The starting design was a 69-residue helical minibinder set against a DUF4440 domain-containing protein from Bacteroides sp. SM23_62_1. All structures and outcomes described here were computed, and none was measured in an experiment.

Target sequence: MKKIFYIISSIFVLTLFSTCQPQPDIEKEKENIIAVIEEERNAYFDRDISRLEAIWVQDSTSKRIFRSDQALIFLDGWSEIYANYSEDINSDIWKDYEDLKADLTGYEVYVFNNSAMAYHVIAWTGKYLGEDVGAEQIRAIHLVKIDEVWKMNFIAQLTVPSPIEEIIEDVE

Starting binder sequence: MKSLKIVAKLVKKVLTTSSKKSMRKLMKVVKPKYKFFKKKAKKSGGKEPKKAVRILRKVMKYAFRFLFA

A model of the two together, with the target as the first chain:
Amino acid sequence: MKKIFYIISSIFVLTLFSTCQPQPDIEKEKENIIAVIEEERNAYFDRDISRLEAIWVQDSTSKRIFRSDQALIFLDGWSEIYANYSEDINSDIWKDYEDLKADLTGYEVYVFNNSAMAYHVIAWTGKYLGEDVGAEQIRAIHLVKIDEVWKMNFIAQLTVPSPIEEIIEDVE
Amino acid sequence: MKSLKIVAKLVKKVLTTSSKKSMRKLMKVVKPKYKFFKKKAKKSGGKEPKKAVRILRKVMKYAFRFLFA
Repeated sequence: MKKIFYIISSIFVLTLFSTCQPQPDIEKEKENIIAVIEEERNAYFDRDISRLEAIWVQDSTSKRIFRSDQALIFLDGWSEIYANYSEDINSDIWKDYEDLKADLTGYEVYVFNNSAMAYHVIAWTGKYLGEDVGAEQIRAIHLVKIDEVWKMNFIAQLTVPSPIEEIIEDVE
Repeated sequence: MKSLKIVAKLVKKVLTTSSKKSMRKLMKVVKPKYKFFKKKAKKSGGKEPKKAVRILRKVMKYAFRFLFA
């Protein structure tokens, strides 16, 4: 009885230690997450909807918010996100712009097992009819890891306010 | 003065637009107006067309912030 009890207790303790999982490489996960975030912009600039599809969660749980001055766009579910990407990509407005660039910087990435929050800045530059155009944006992005692949399911993209009061004053 | 009224109406439409589709449509009106006043300002050097160019330039910078997401 006592010897069997010690053997059973020792096996139980060894079993507890042997169930420890290896810790994920957080820095590698952050690198992979940043690569997905950059791919979303690269696919957008390349006007490639298939590459966008590959990095999103394609169901009703995905959301996208875009805020810029008077614009507030809420895209509820992948169908609306896809439609919005497709409309932008297929628009003829692209031909009016030259030297469009988006510089993504200031990454902060927080990994929570199979989910993550990422934050970063975009600096847009370009030309329209020879005039310099640009914007600064901040993004908050949620990602989930599915089958060892990071995918987006949420973007909030917020443009730094414009000095529109100068335009109003010039007109008035 | 009449030229600036036309630009002022266009500015008010741009500043109150909340849709990318509507902004794209408005920019198709802005583009020829900008080109027209830029040419007129270059030829005449007049105060009115120069002001119109300055305002439309700001409109183009403002609108850019909507058009690509």

The binder's first helix lay against the target's C-terminal tail, around Ile164, Ile167 and Val171. Its second helix offered lysines and an arginine to the target's Glu87, Asp88, Asp92, Asp96 and Glu131. The third helix and the short loop after it reached a hydrophobic patch formed by target Tyr97, Leu100, Trp124 and Val133. Each mutant was compared with the reference, the best design up to that point, which was initially the starting design.

K28I replaced a second-helix lysine that formed a salt bridge with target Asp92. Predicted binding was unchanged, and the mutation was not kept. The isoleucine found no steady partner, and binder Arg24 also lost its bridge to target Glu87, so these charge pairs apparently contributed little.

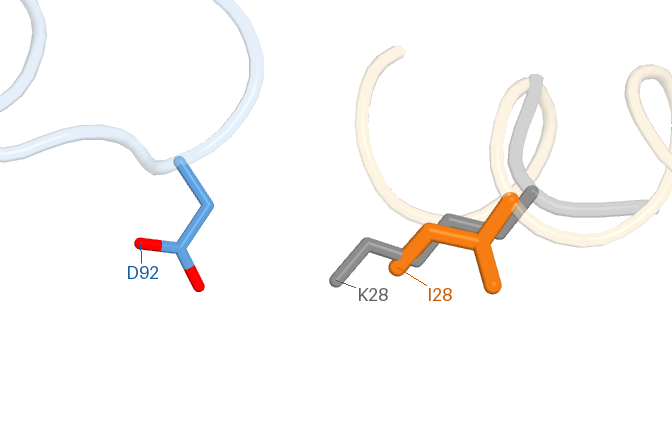
K28I beside target Asp92, with the old side chain in gray, the new one in orange and target residues in blue. In every panel, a dashed line is a polar contact in that particular model; the description keeps to bonds found in a majority of the models.

V59I enlarged a third-helix valine that had no lasting contact with the target. The predicted effect was neutral, and valine stayed. Isoleucine made no steady contact either.

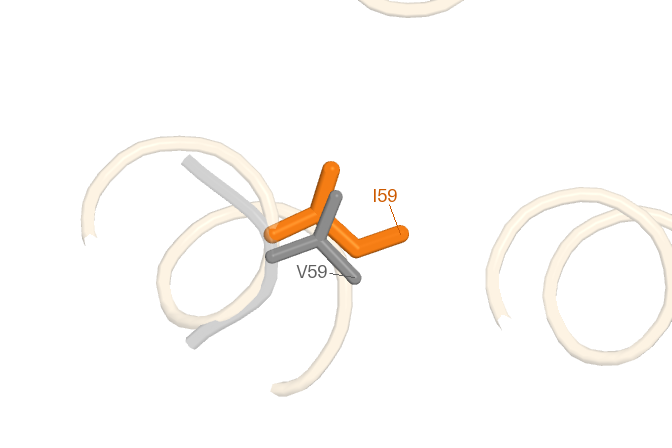
V59I, with no target residue near enough to be drawn.

K58F+A69N changed two sites. In the third helix, Lys58 paired with target Glu166 and Asp170 and rested on Ile167. Ala69, at the binder's C-terminus, touched target Phe66 and hydrogen-bonded through its backbone to Arg41, Tyr44 and Arg64. The pair was predicted to boost binding and became the reference. Phe58 packed against target Ile164 and Ile167, while Asn69 kept the alanine's contacts and added hydrogen bonds to Asn84 and, through its backbone, Asp88. Both a ring against aliphatic side chains and an amide among polar ones are plausible gains, but neither was tested alone.

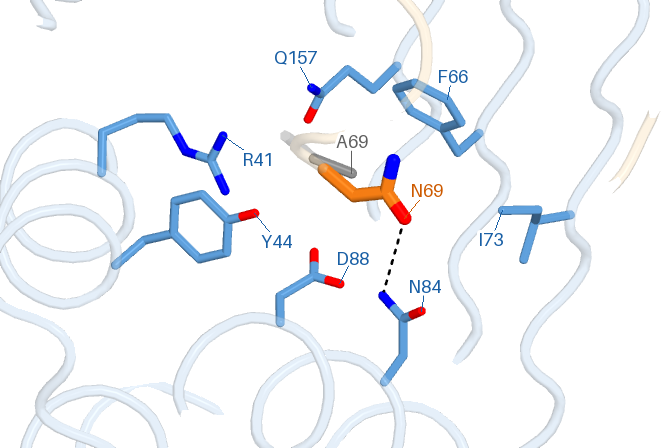
A69N among target Arg41, Tyr44, Phe66, Asn84 and Asp88.

K21R altered a second-helix lysine that only grazed target Glu87. Predicted binding stayed level, and the reference stood. Arginine remained just as marginal to the interface.

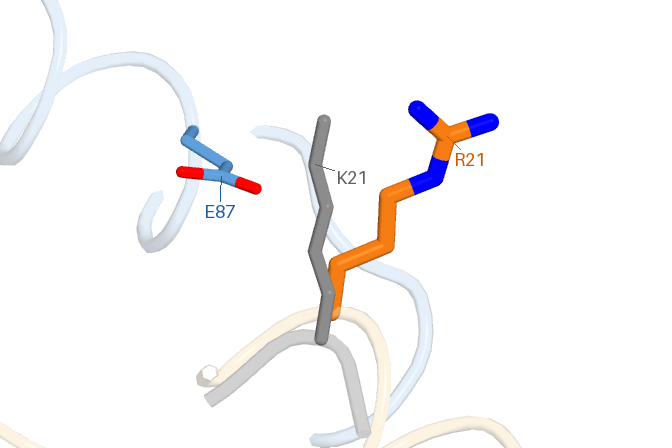
K21R near target Glu87.

In I55T, a third-helix isoleucine lying on target Ile167 and Val171 became threonine. The mutation was computed to be neutral and was set aside. Threonine retained only the Val171 contact, suggesting that a large hydrophobic group was not needed here.

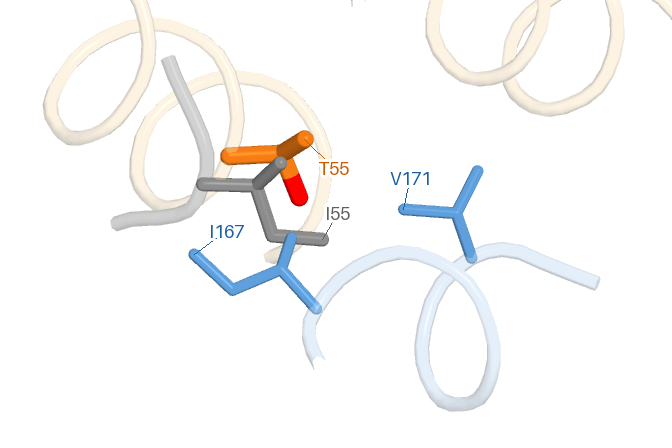
I55T with target Ile167 and Val171.

R65P removed an arginine near the end of the third helix. It had bridged to target Asp69, packed against Thr159 and Ser162, and hydrogen-bonded with Ser68 and the backbone of Val160. Predicted binding was unchanged, so arginine was retained. Proline sat against target Ala135 and Thr159, and binder Tyr62 gained contacts with target Gln70, which may have offset the lost polar interactions.

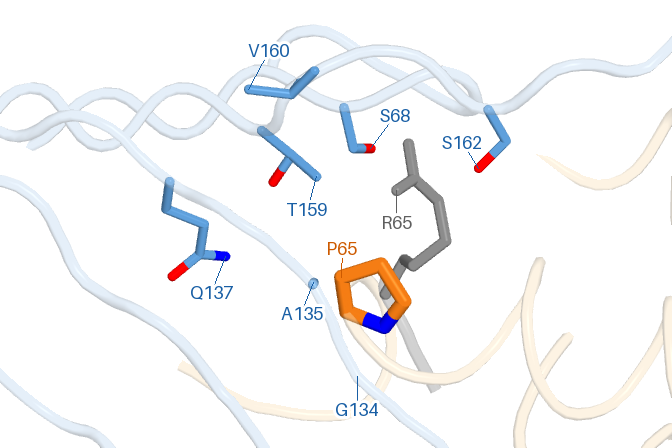
R65P with target Ser68, Ala135, Thr159, Val160 and Ser162.

R24Y replaced a second-helix arginine that paired with target Glu87 and Asp88 and leaned on Ile93. It was predicted neither to improve nor to impair binding, and was dropped. Tyrosine hydrogen-bonded to Asp88 and packed against Ser91 and Ile93, apparently an even trade for the charge.

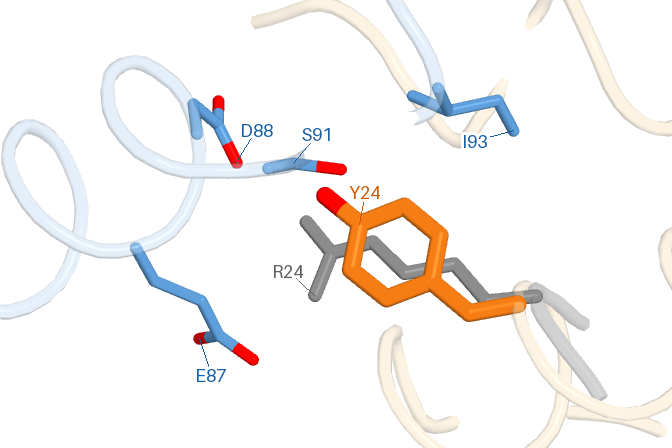
R24Y with target Glu87, Asp88, Ser91 and Ile93.

F64L changed the third-helix phenylalanine seated among target Tyr97, Leu100, Trp124, Val133 and Gly134. The mutation was predicted to diminish binding and was rejected. Leucine no longer reached Leu100, and binder Asn69 lost its backbone hydrogen bond to target Arg64. A branched side chain may fit this aromatic-lined site less well than a flat ring.

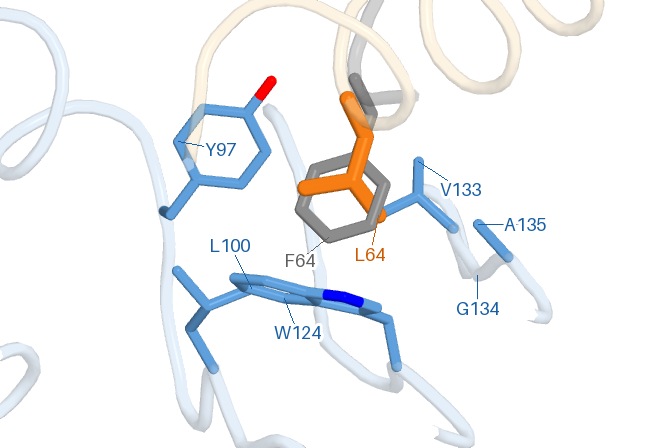
F64L among target Tyr97, Leu100, Trp124 and Val133.

F66L made the same substitution two residues along, where the binder's ring touched target Ala71. Predicted binding was improved, and this mutant became the reference. Leucine packed against target Ser68, while binder Tyr62 and the backbone of binder Val14 gained contacts with target Gln70. Removing the ring may have let the binder settle closer to this target loop.

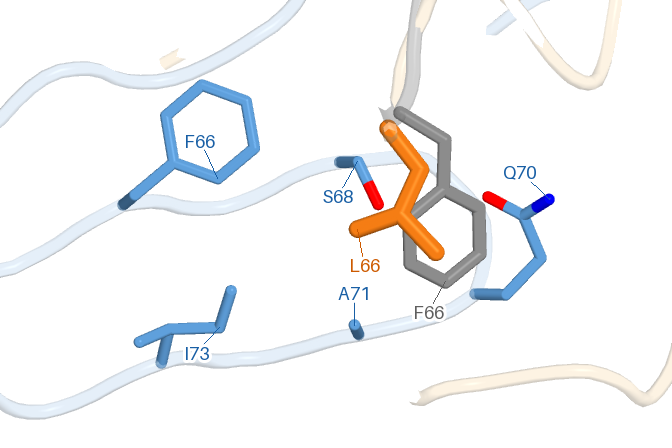
Binder mutation F66L beside target Ser68, Gln70 and Ala71.

M27I exchanged a second-helix methionine resting on target Tyr128. The predicted effect was neutral, and methionine stayed. Isoleucine lay against the same ring, so either hydrophobic side chain seemed adequate.

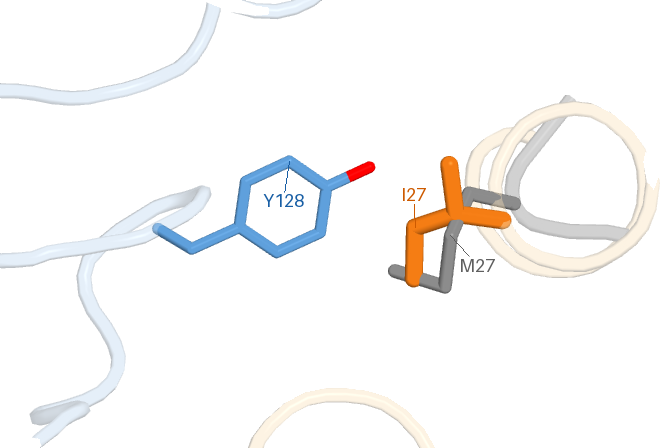
M27I against target Tyr128.

R24K returned to binder Arg24, which in this reference bridged to target Glu87 and touched Ile93. Predicted binding did not shift, and the mutation was not adopted. Lysine preserved both interactions, as expected of another long cationic side chain.

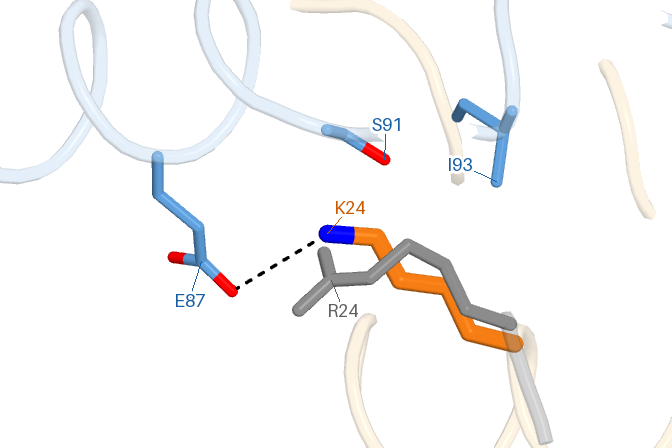
R24K with target Glu87, Ser91 and Ile93.

K38R altered a second-helix lysine paired with target Glu131. It was computed to make no real difference, and lysine was kept. Arginine only brushed Glu131, so this salt bridge seemed dispensable, perhaps because binder Tyr34 and Arg57 also engaged that glutamate.

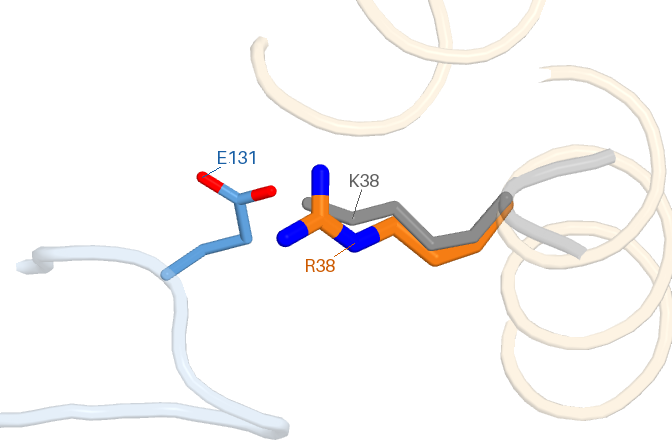
K38R near target Glu131.

L66S put a small polar residue in place of the binder leucine that packed against target Ser68. Predicted binding was unchanged, and leucine remained in the reference. Serine made only glancing contact with Ser68 and Gln70. The earlier predicted gain at this position therefore probably came from losing the phenylalanine's bulk more than from leucine's own packing.

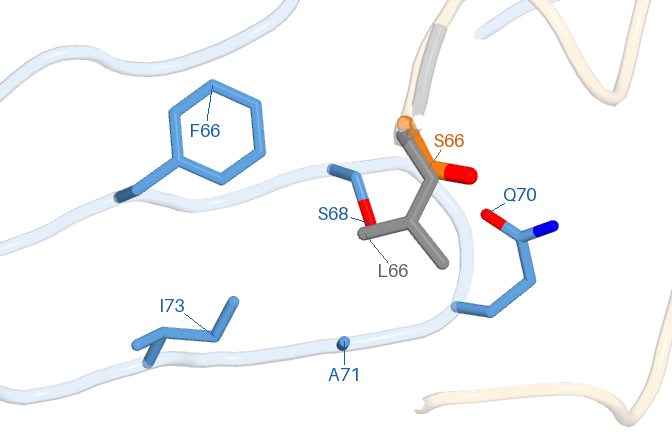
L66S beside target Ser68, Gln70 and Ala71.

Y34R replaced a second-helix tyrosine that lay on target Leu129 and Glu131 and hydrogen-bonded to the glutamate. The predicted effect was negative, and the mutant was discarded. Arginine formed a salt bridge with Glu131 and a hydrogen bond to the Leu129 backbone, but it no longer packed on the leucine, and binder Lys38 lost its bridge to Glu131. The new charge pair apparently could not replace the ring's hydrophobic contact.

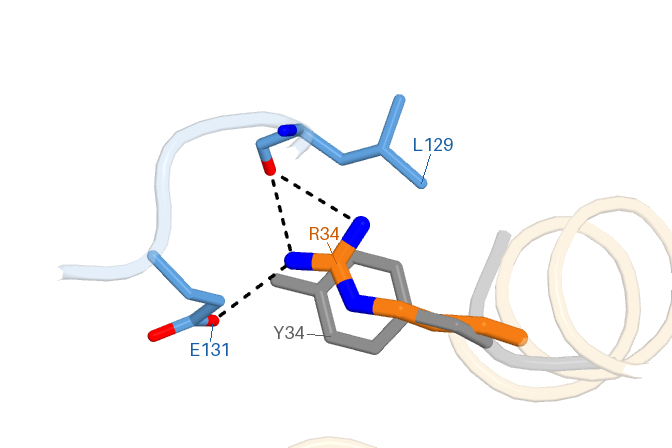
Y34R with target Leu129 and Glu131.

K21M+R57Y combined a change at the lysine that skimmed target Glu87 with one at a third-helix arginine that lay along Glu131 and bridged to it. The combination was computed to be unfavorable, and neither mutation was kept. Met21 stayed peripheral, while Tyr57 packed against Glu131 and hydrogen-bonded to the backbone of target Asp132. Losing the salt bridge at binder position 57 was the likelier cause, although no single mutant confirmed it.

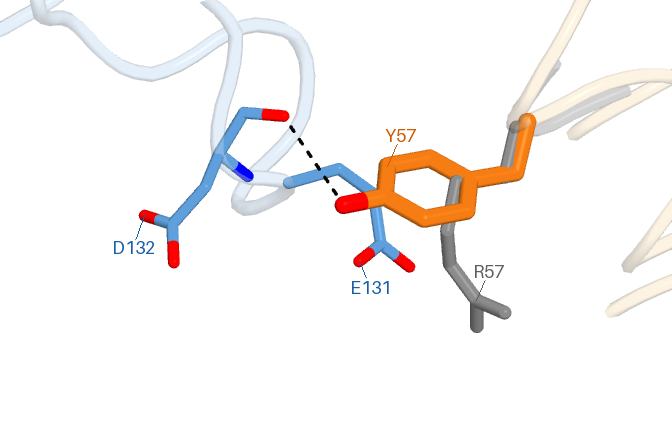
R57Y with target Glu131 and Asp132.

L15Y+R65E changed a first-helix leucine touching target Ile164, along with the arginine that contacted target Asp69, Val160 and Ser162. The pair was predicted to impair binding and was not carried forward. Tyr15 packed against target Ile164 and Ile168. Glu65 lay against Ala135 and Thr159, hydrogen-bonding to the threonine, while binder Leu66 and Leu67 lost their packing on the target. Since proline had been tolerated at position 65, the missing salt bridge alone was a poor explanation. A negative charge near target Asp69 may have been unwelcome, but Tyr15 could also have been responsible.

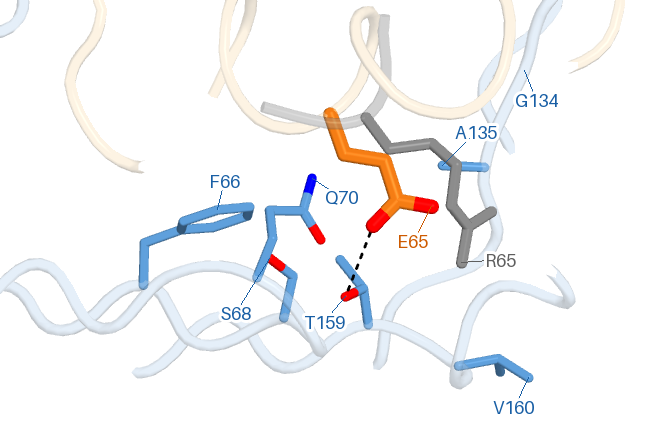
R65E with target Ser68, Ala135, Thr159 and Val160.

F64H placed a polar ring where the binder's phenylalanine packed among target Tyr97, Leu100, Trp124, Val133 and Gly134. It was predicted to improve binding and became the reference. Histidine hydrogen-bonded to Tyr97 and packed against Tyr97, Tyr128 and Val133, and binder Met27 gained a contact with target Ile93. Like leucine, histidine gave up Leu100, so that contact was evidently not essential. A flat ring that could also hydrogen-bond was the likely advantage.

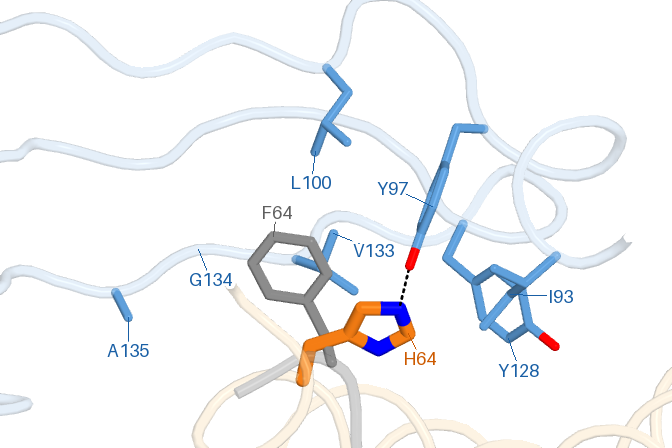
F64H among target Tyr97, Leu100, Tyr128 and Val133.

K51V replaced a third-helix lysine that by then had no steady target contact. Predicted binding was unchanged, and lysine stayed. Valine likewise found no partner.

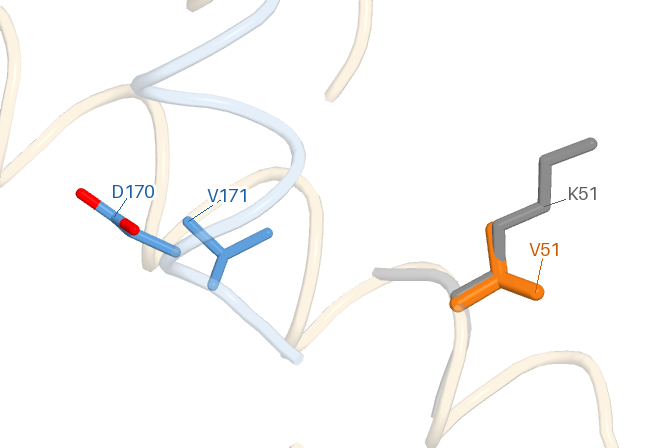
K51V near target Asp170 and Val171.

The best design overall carried K58F+F64H+F66L+A69N. Its predicted binding was far better than that of the starting design, and its interface was modelled with confidence.

Final binder sequence: MKSLKIVAKLVKKVLTTSSKKSMRKLMKVVKPKYKFFKKKAKKSGGKEPKKAVRILRFVMKYAHRLLFN

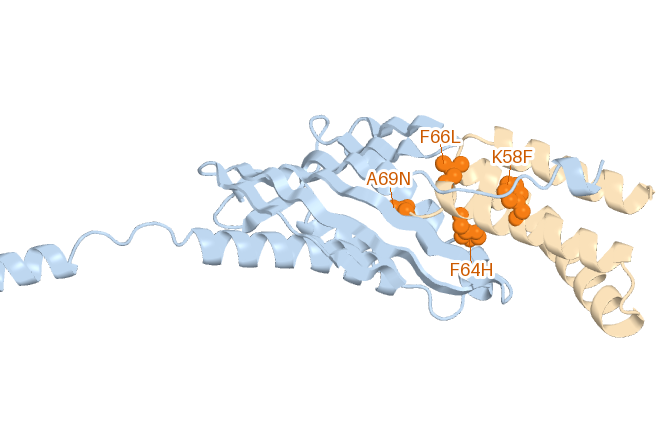
The whole final complex, with the target in pale blue, the binder in pale orange and the side chains that differ from the start as orange spheres.

Against this target, the predictions favored an interface carried largely by the binder's third helix and C-terminus. Position 64 did best with a ring able to hydrogen-bond to target Tyr97, with binder Phe68 packing nearby on target Trp124 and Val133. Position 66 preferred something smaller than phenylalanine. Phenylalanine at 58, against target Ile164 and Ile167, and asparagine at 69, among the target's Arg41, Arg64, Asn84 and Asp88, were favored as a pair. Around target Tyr128, Leu129 and Glu131, the predictions supported a hydrophobic residue at binder position 27, tyrosine at 34 and probably arginine at 57. The substitutions tried singly at 21, 24, 28, 38, 51, 55 and 59 mattered little. The predictions argued against leucine at 64 and arginine at 34 and, less certainly because they came in double mutants, against tyrosine at 57 and glutamate at 65.